Scientist: The target is an ATP-dependent zinc protease from a Gammaproteobacteria bacterium, possibly just one domain of it.

Target sequence: MRTAAGLALLATLLGSLPGNALARTTPDETPAVIGWVEQVTLTESALSLQAKVDTGADVSSVHTDSLRYFSRDGSPWVEFMLRADDGRSRQMQQPVVRFASIKLKTTGVQRRPVVRLGVCVGDRYRVTEFNLSQRGAFTYPVLLGRSFLAGHYLVDPAAKYRQAPRCN

Starting minibinder: MLDIDDLSDKDQFTVMYALQYLEDNGILELDYDDDEDKWKTVDIEMDNGKKVTAQVSKNYIRFYFNGKWIQIELD

Predicted complex (target, then binder):
């Protein structure tokens, strides 16, 4: 009775009933709750990294030690170095989707190519965009932004490590 | 003069590749005078065969490719 009355009232105001604006996710895609810091694994390399959930950022980012641009079959590519939690480095190559931000300094060049990487958070594996960032001081090499989180995760700001990566 | 962020994705890649080439060859590390009339011209061939001309000074870098000039101000 309470749910039926609520649905009828909302549908009247919104002009439709079944599948209206309140049905943004399917039942089997209910948002998972994660802490503001999680261990994640990246891509087929299964690299384990620490991630901060960063609702202040639109697009996710990952720290890289180096960037090197090259062409493959006429398409833009980037080679980059990721450092896993165990301190081991892995060299990666990915197509450049676009550039998020380009800053130039008199002592060097700042670049942020965007690539697609698979990421496992909890039991969900998804391919999403990451800008590659060379940060001077950081605690968490991965920042998970709103484009990754929206519709999939809710953040508990009081928790860390709620969802150990368990993707098959 | 267009902002670098307003360039097409292909043109942004061309600029970033050319900047990498200048850095690899020590061009960005040279000690340039404040005189705006002095600069170094560098001809760059990308690994895909595309050609870029760079003009590097203390305050700016200009790139010529695809019949146009693109300028980046240095801080």

How does the binder sit?

Colleague: Its first helix lays F13, M16, Y17 and Q20 across the target's strands, around Y69 and F99. A binder loop carrying D47 and N48 meets target S71, and the binder's tail reaches target L104 and T106. These complexes are modelled, so every structure and binding outcome is a prediction, not a measurement.

Scientist: Binder M16 rests against target Y69, F99, I102 and R111. Is M16Y good or bad for binding?

Colleague: Very bad, by prediction. Tyrosine keeps the first three contacts but loses target R111. A rigid, bulky ring probably fits this space less well than flexible methionine.

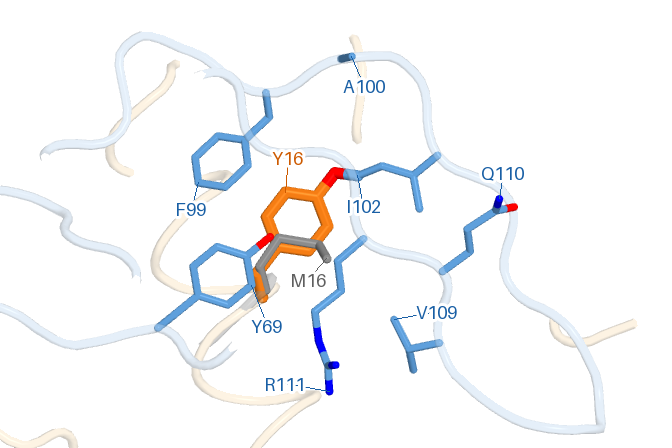
M16Y near target Y69, F99, I102 and R111, with the old side chain gray, the new one orange and target residues blue. Each close-up shows one of several predicted models, with close polar atoms joined by dashes; the text follows the consensus of the predictions, so the two can differ.

Scientist: Binder D5 has no stable contact, while D47 hydrogen-bonds to the backbone and side chain of target S71. Would you expect D5N/D47N to help engagement?

Colleague: No, it should hinder it greatly. Binder N5 gains a hydrogen bond to the backbone of target I102, but N47 loses the bond to the serine's side chain, and binder D9 leaves target R98. Aspartate may be the better partner for that hydroxyl, though neither edit is isolated.

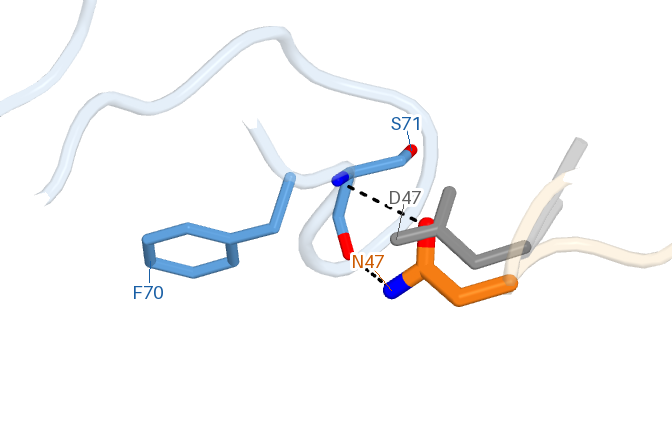
D47N beside target F70 and S71.

Scientist: Binder Q20 touches target R68 and Y69 and hydrogen-bonds to the latter's backbone. Tell me whether Q20S improves affinity.

Colleague: No, predicted affinity drops sharply, and the mutant cannot be placed reliably on the target. Serine is probably too short to reach that backbone from the helix.

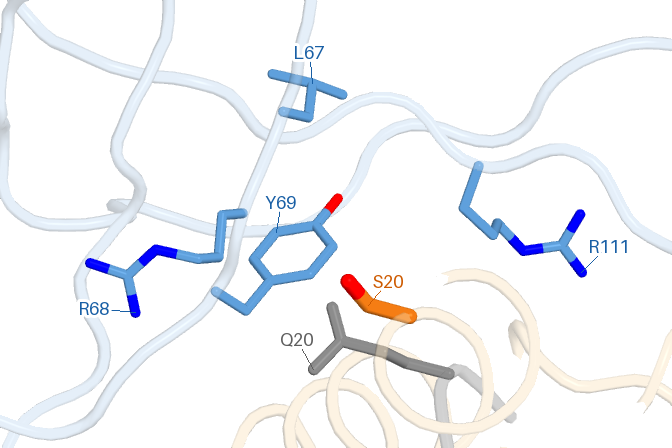
Q20S with target L67, R68 and Y69.

Scientist: Back to binder M16, among target Y69, F99, I102 and R111. Would you keep an M16Q mutant or drop it?

Colleague: Drop it; modelled binding suffers. Glutamine keeps the first three contacts and hydrogen-bonds to target R111, while binder D9 loses target R98. The new bond may not repay the cost of taking an amide out of water.

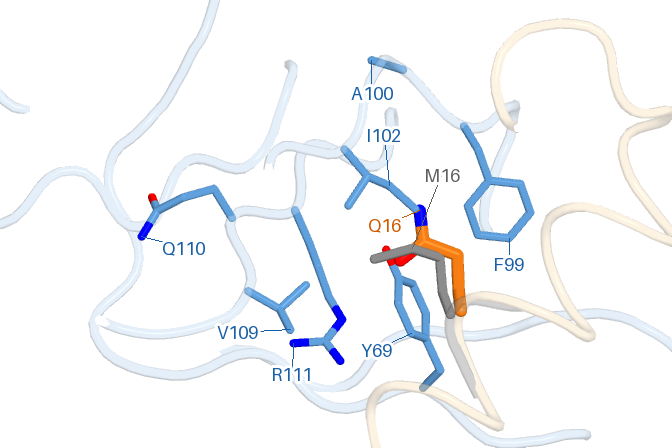
M16Q among target Y69, F99, I102 and R111.

Scientist: Could D5V, at that binder loop position with no regular partner, weaken the interaction?

Colleague: Yes, it is predicted to. Valine only grazes target F99 and A100, and the contacts don't explain the loss.

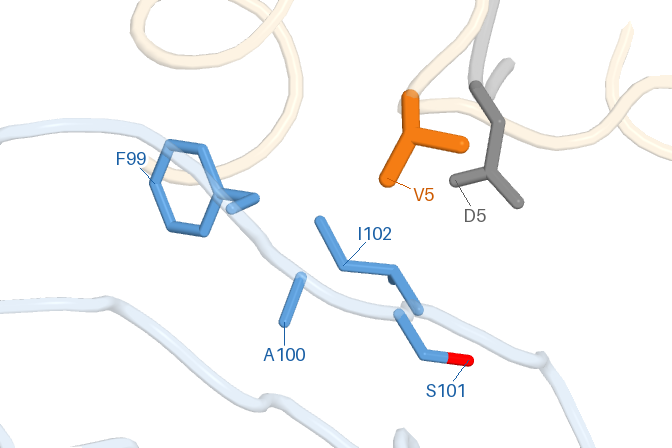
D5V near target F99 and A100.

Scientist: Binder D9, in the first helix, leans on target R98. Good or bad for binding: D9L?

Colleague: Good, in the prediction, so this mutant becomes the working design. Leucine still touches target R98 and adds P76, V97 and F99. It likely covers a largely nonpolar patch that suits aspartate poorly, despite the nearby arginine.

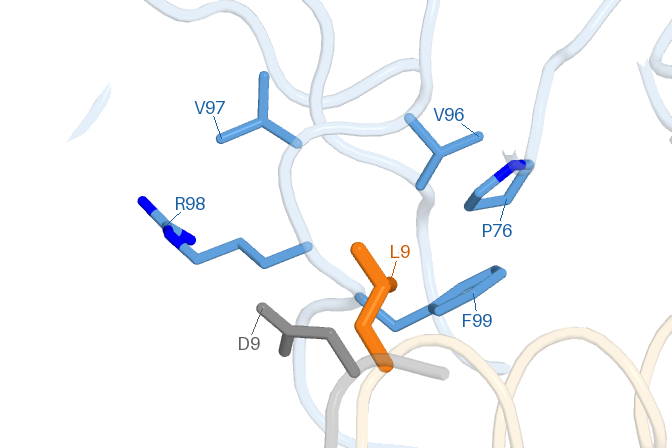
D9L with target P76, V97, R98 and F99.

Scientist: Binder L9 now covers that patch, and Q12 touches target F99 and I102. Should L9N/Q12E help the binder engage?

Colleague: No, it is expected to hinder engagement. Binder N9 hydrogen-bonds to the backbone of target V97 and keeps R98, but gives up P76 and F99. Binder E12 keeps target F99 and trades I102 for a salt bridge to R111. Lost nonpolar packing may be the cost, but the two effects are entangled.

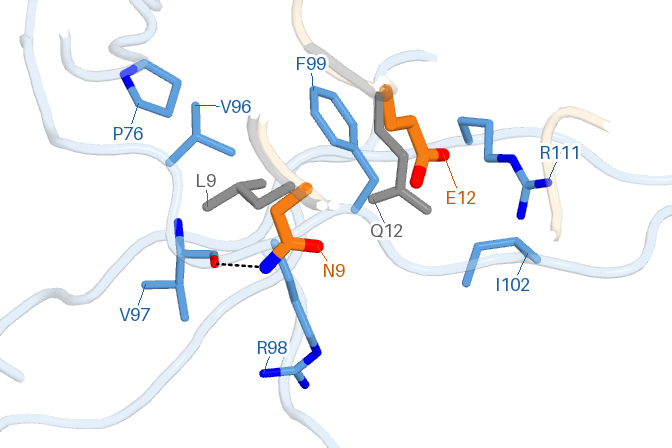
L9N/Q12E near target V97, R98, F99 and R111.

Scientist: Binder F13 nestles among target Y69, F70, P76 and F99, while binder L74 brushes target L104. Does F13D/L74N improve affinity?

Colleague: No, computed affinity drops, and the binder sits differently. Its D13 forms a salt bridge with target R111, and its N74 hydrogen-bonds to target S71. Removing the ring may unseat the helix, though either edit could contribute.

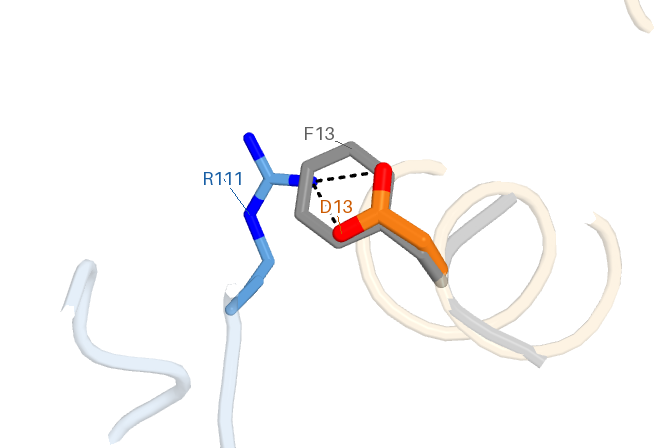
F13D and target R111, with the old binder laid onto the new pose.

Scientist: Binder F13 fills that same site, and M16 currently touches target Y69, F99 and I102. Keep or drop F13L/M16Y?

Colleague: Drop it; predicted binding suffers badly, and no dependable pose emerges. M16Y was already very harmful alone, so leucine's share is unknown.

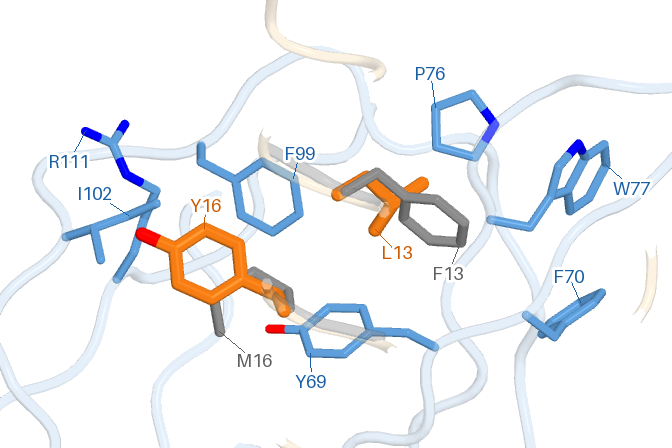
F13L/M16Y laid onto the earlier design's pose, near target Y69, F70, P76 and F99.

Scientist: Binder L9 contacts target P76, V97, R98 and F99. Could L9I weaken the interaction?

Colleague: Unlikely; it is predicted to stay similar, and the working design keeps leucine. Isoleucine touches only target R98 and F99, which suggests that nonpolar character matters more here than any exact set of contacts.

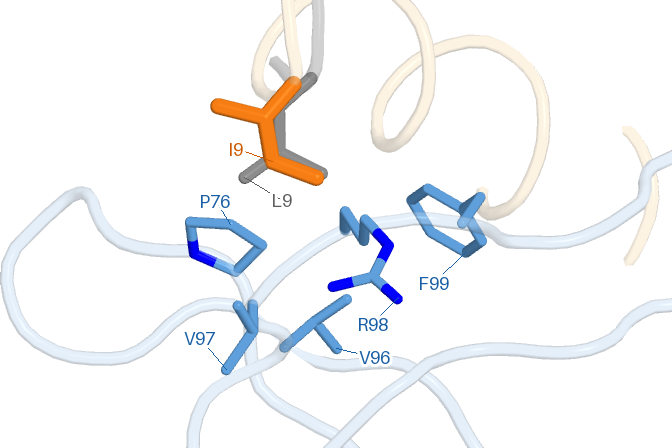
L9I with target P76, V97, R98 and F99.

Scientist: Binder I72, in the fourth strand, lies against target L104. Is I72V good or bad?

Colleague: Neither, as modelled, so isoleucine stays. Valine still reaches target L104, and the extra carbon seems dispensable.

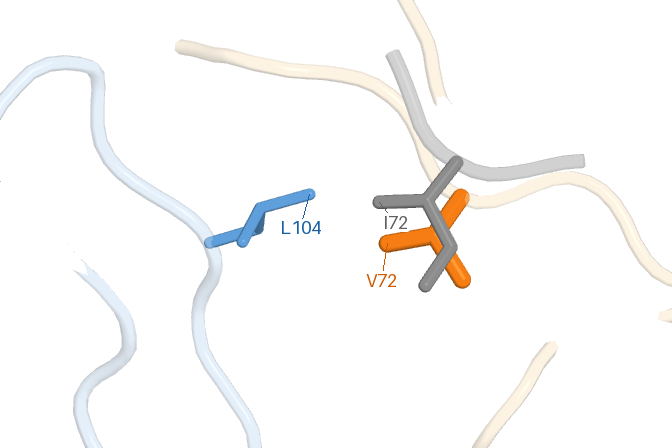
I72V beside target L104.

Scientist: Binder L9 holds its patch around target P76 and F99, while binder E23 now lacks a consistent partner. Would you expect L9E/E23Q to help?

Colleague: No, engagement should suffer severely. Binder E9 retains only target R98, and binder Q23 skims target V109 and R111. Putting a charge back on the nonpolar patch is a plausible cause, although E23Q may contribute.

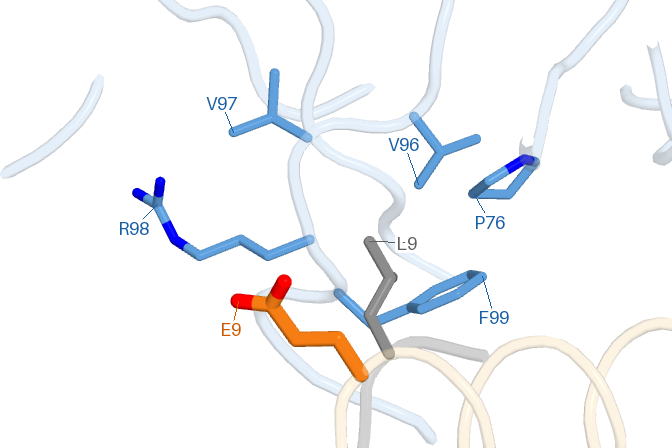
L9E near target P76, R98 and F99.

Scientist: Binder F13 sits against target Y69, F70, P76 and F99, and the backbone of binder D75 hydrogen-bonds to target T106. Tell me whether F13W/D75E improves affinity.

Colleague: No, predicted affinity falls steeply. Tryptophan keeps those neighbours and adds target S71, which binder N48 loses. Binder E75 lacks the hydrogen bond and only brushes target L104, K105 and T106. The larger ring may crowd the site, the tail may loosen, or both.

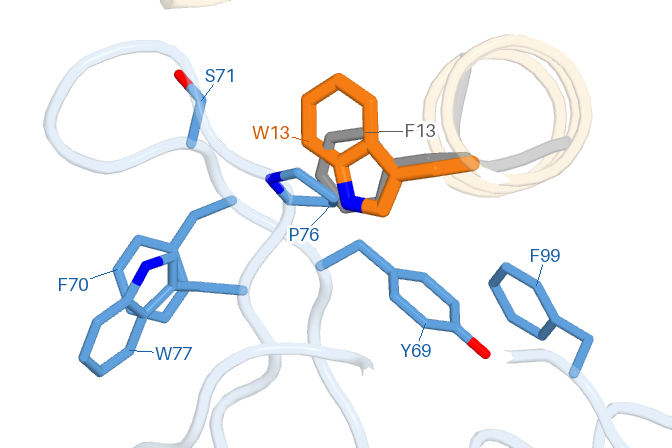
F13W among target Y69, F70, S71, P76 and F99.

Scientist: Binder Q12 touches target F99 and I102, and binder E29, in a loop, makes no lasting contact. Would you keep Q12E/E29K or drop it?

Colleague: Keep it; predicted binding improves, and both edits join D9L in the working design. Binder E12 stays on target F99 and forms a salt bridge with R111, while binder K29 remains unengaged. Binder I4 shifts from target I102 to R111, and binder Q20 adds a hydrogen bond to the backbone of target L67. Binder D24 and I72 lose target R68 and L104, respectively.

The new charge pair is an appealing explanation, but E29K could act indirectly. The same bridge formed in L9N/Q12E, so it doesn't guarantee a gain.

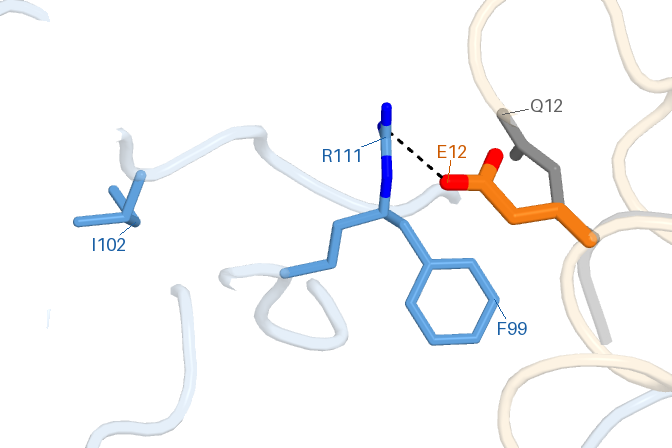
Q12E with target F99, I102 and R111.

Scientist: In this working design, M16 contacts target Y69, F99 and R111. Could M16Q weaken the interaction here?

Colleague: Yes, the prediction is again weaker. Glutamine keeps those neighbours and hydrogen-bonds to the backbone of target R111. Binder L19 and E23 pick up target Q110, while binder I4 loses target R111. The position seems to prefer a nonpolar chain even when a hydrogen bond is available.

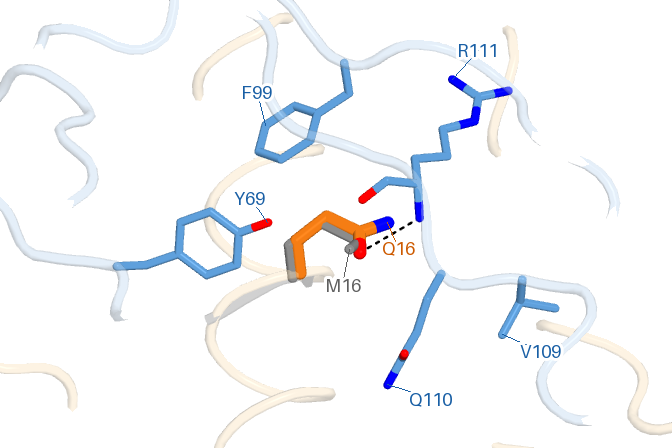
M16Q near target Y69, F99, Q110 and R111.

Scientist: Binder I70, in the fourth strand, has no persistent target contact. Good or bad: I70V?

Colleague: Neither, by prediction, and it isn't carried forward. Valine also stays off the target, which probably explains the indifference.

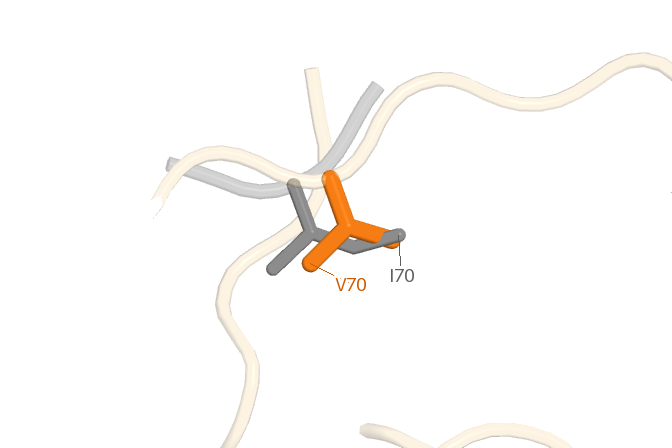
I70V, with no target residue close enough to draw.

Scientist: Binder M16 meets target Y69, F99 and R111. Binder Q20 touches target R68 and Y69 and bonds to the backbone at L67 and Y69. Would M16Q/Q20K help engagement?

Colleague: No, it should hinder it. Binder Q16 again bonds to the backbone of target R111, while binder K20 touches target L67 and Y69 without either hydrogen bond. Binder L19 and E23 gain target Q110, and binder N48 bonds to target S71. M16Q alone could account for the decline, so lysine's effect is unclear.

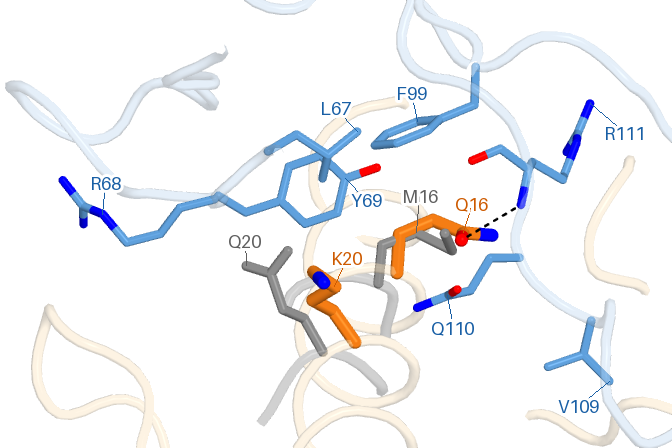
M16Q/Q20K with target L67, Y69, F99 and R111.

Scientist: Binder N48 rests on target S71. Does N48T improve affinity?

Colleague: No, computed affinity is steady, and asparagine stays. Threonine makes only glancing contact with target S71, so close packing here seems to matter little.

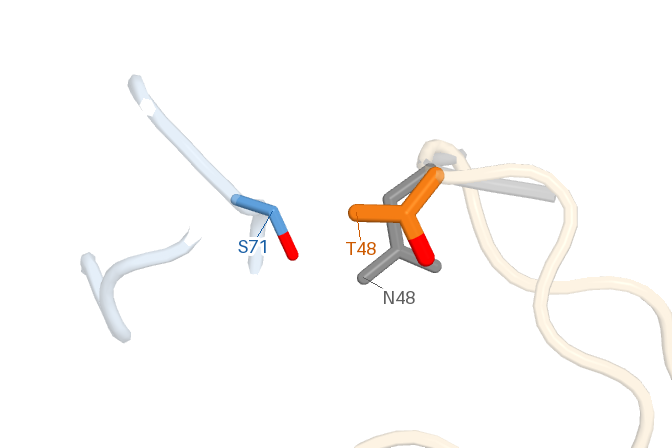
N48T beside target S71.

Scientist: Which design comes out best overall?

Colleague: The one carrying D9L/Q12E/E29K. It is predicted to bind better than the start, and its interface is modelled with confidence.

Its sequence: MLDIDDLSLKDEFTVMYALQYLEDNGILKLDYDDDEDKWKTVDIEMDNGKKVTAQVSKNYIRFYFNGKWIQIELD

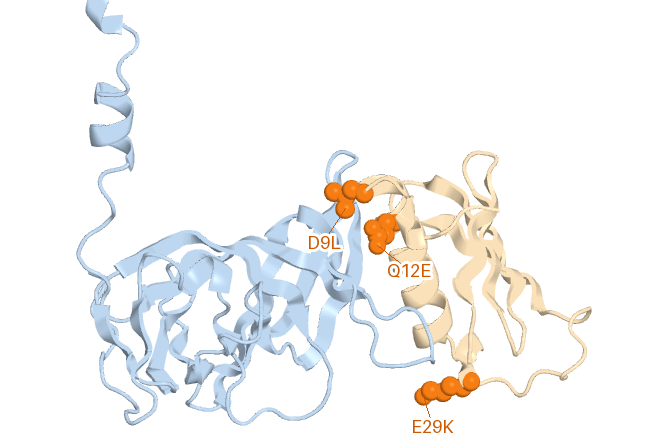
The whole final complex, with the target pale blue, the binder pale orange and the side chains that differ from the start as orange spheres.

Scientist: So what does this target want from a binder?

Colleague: The predictions favor a helix with a nonpolar face over target Y69, P76 and F99. On the binder, that means leucine or isoleucine at 9, flexible methionine at 16 and phenylalanine at 13, although 13 was only ever changed alongside another position.

Around that face, they favor polar groups with the reach to meet their partners: binder Q20 to the target backbone at L67 and Y69, probably binder D47 to target S71, and binder E12 to target R111, a gain seen only together with K29. Binder positions 48, 70 and 72 tolerate the modest swaps tried.

They disfavor tyrosine or glutamine at binder position 16, a short serine at 20, valine at 5 and, apparently, polar or acidic side chains at 9. Avoid trading well-fitted nonpolar packing for an extra hydrogen bond, because in these models that exchange doesn't pay.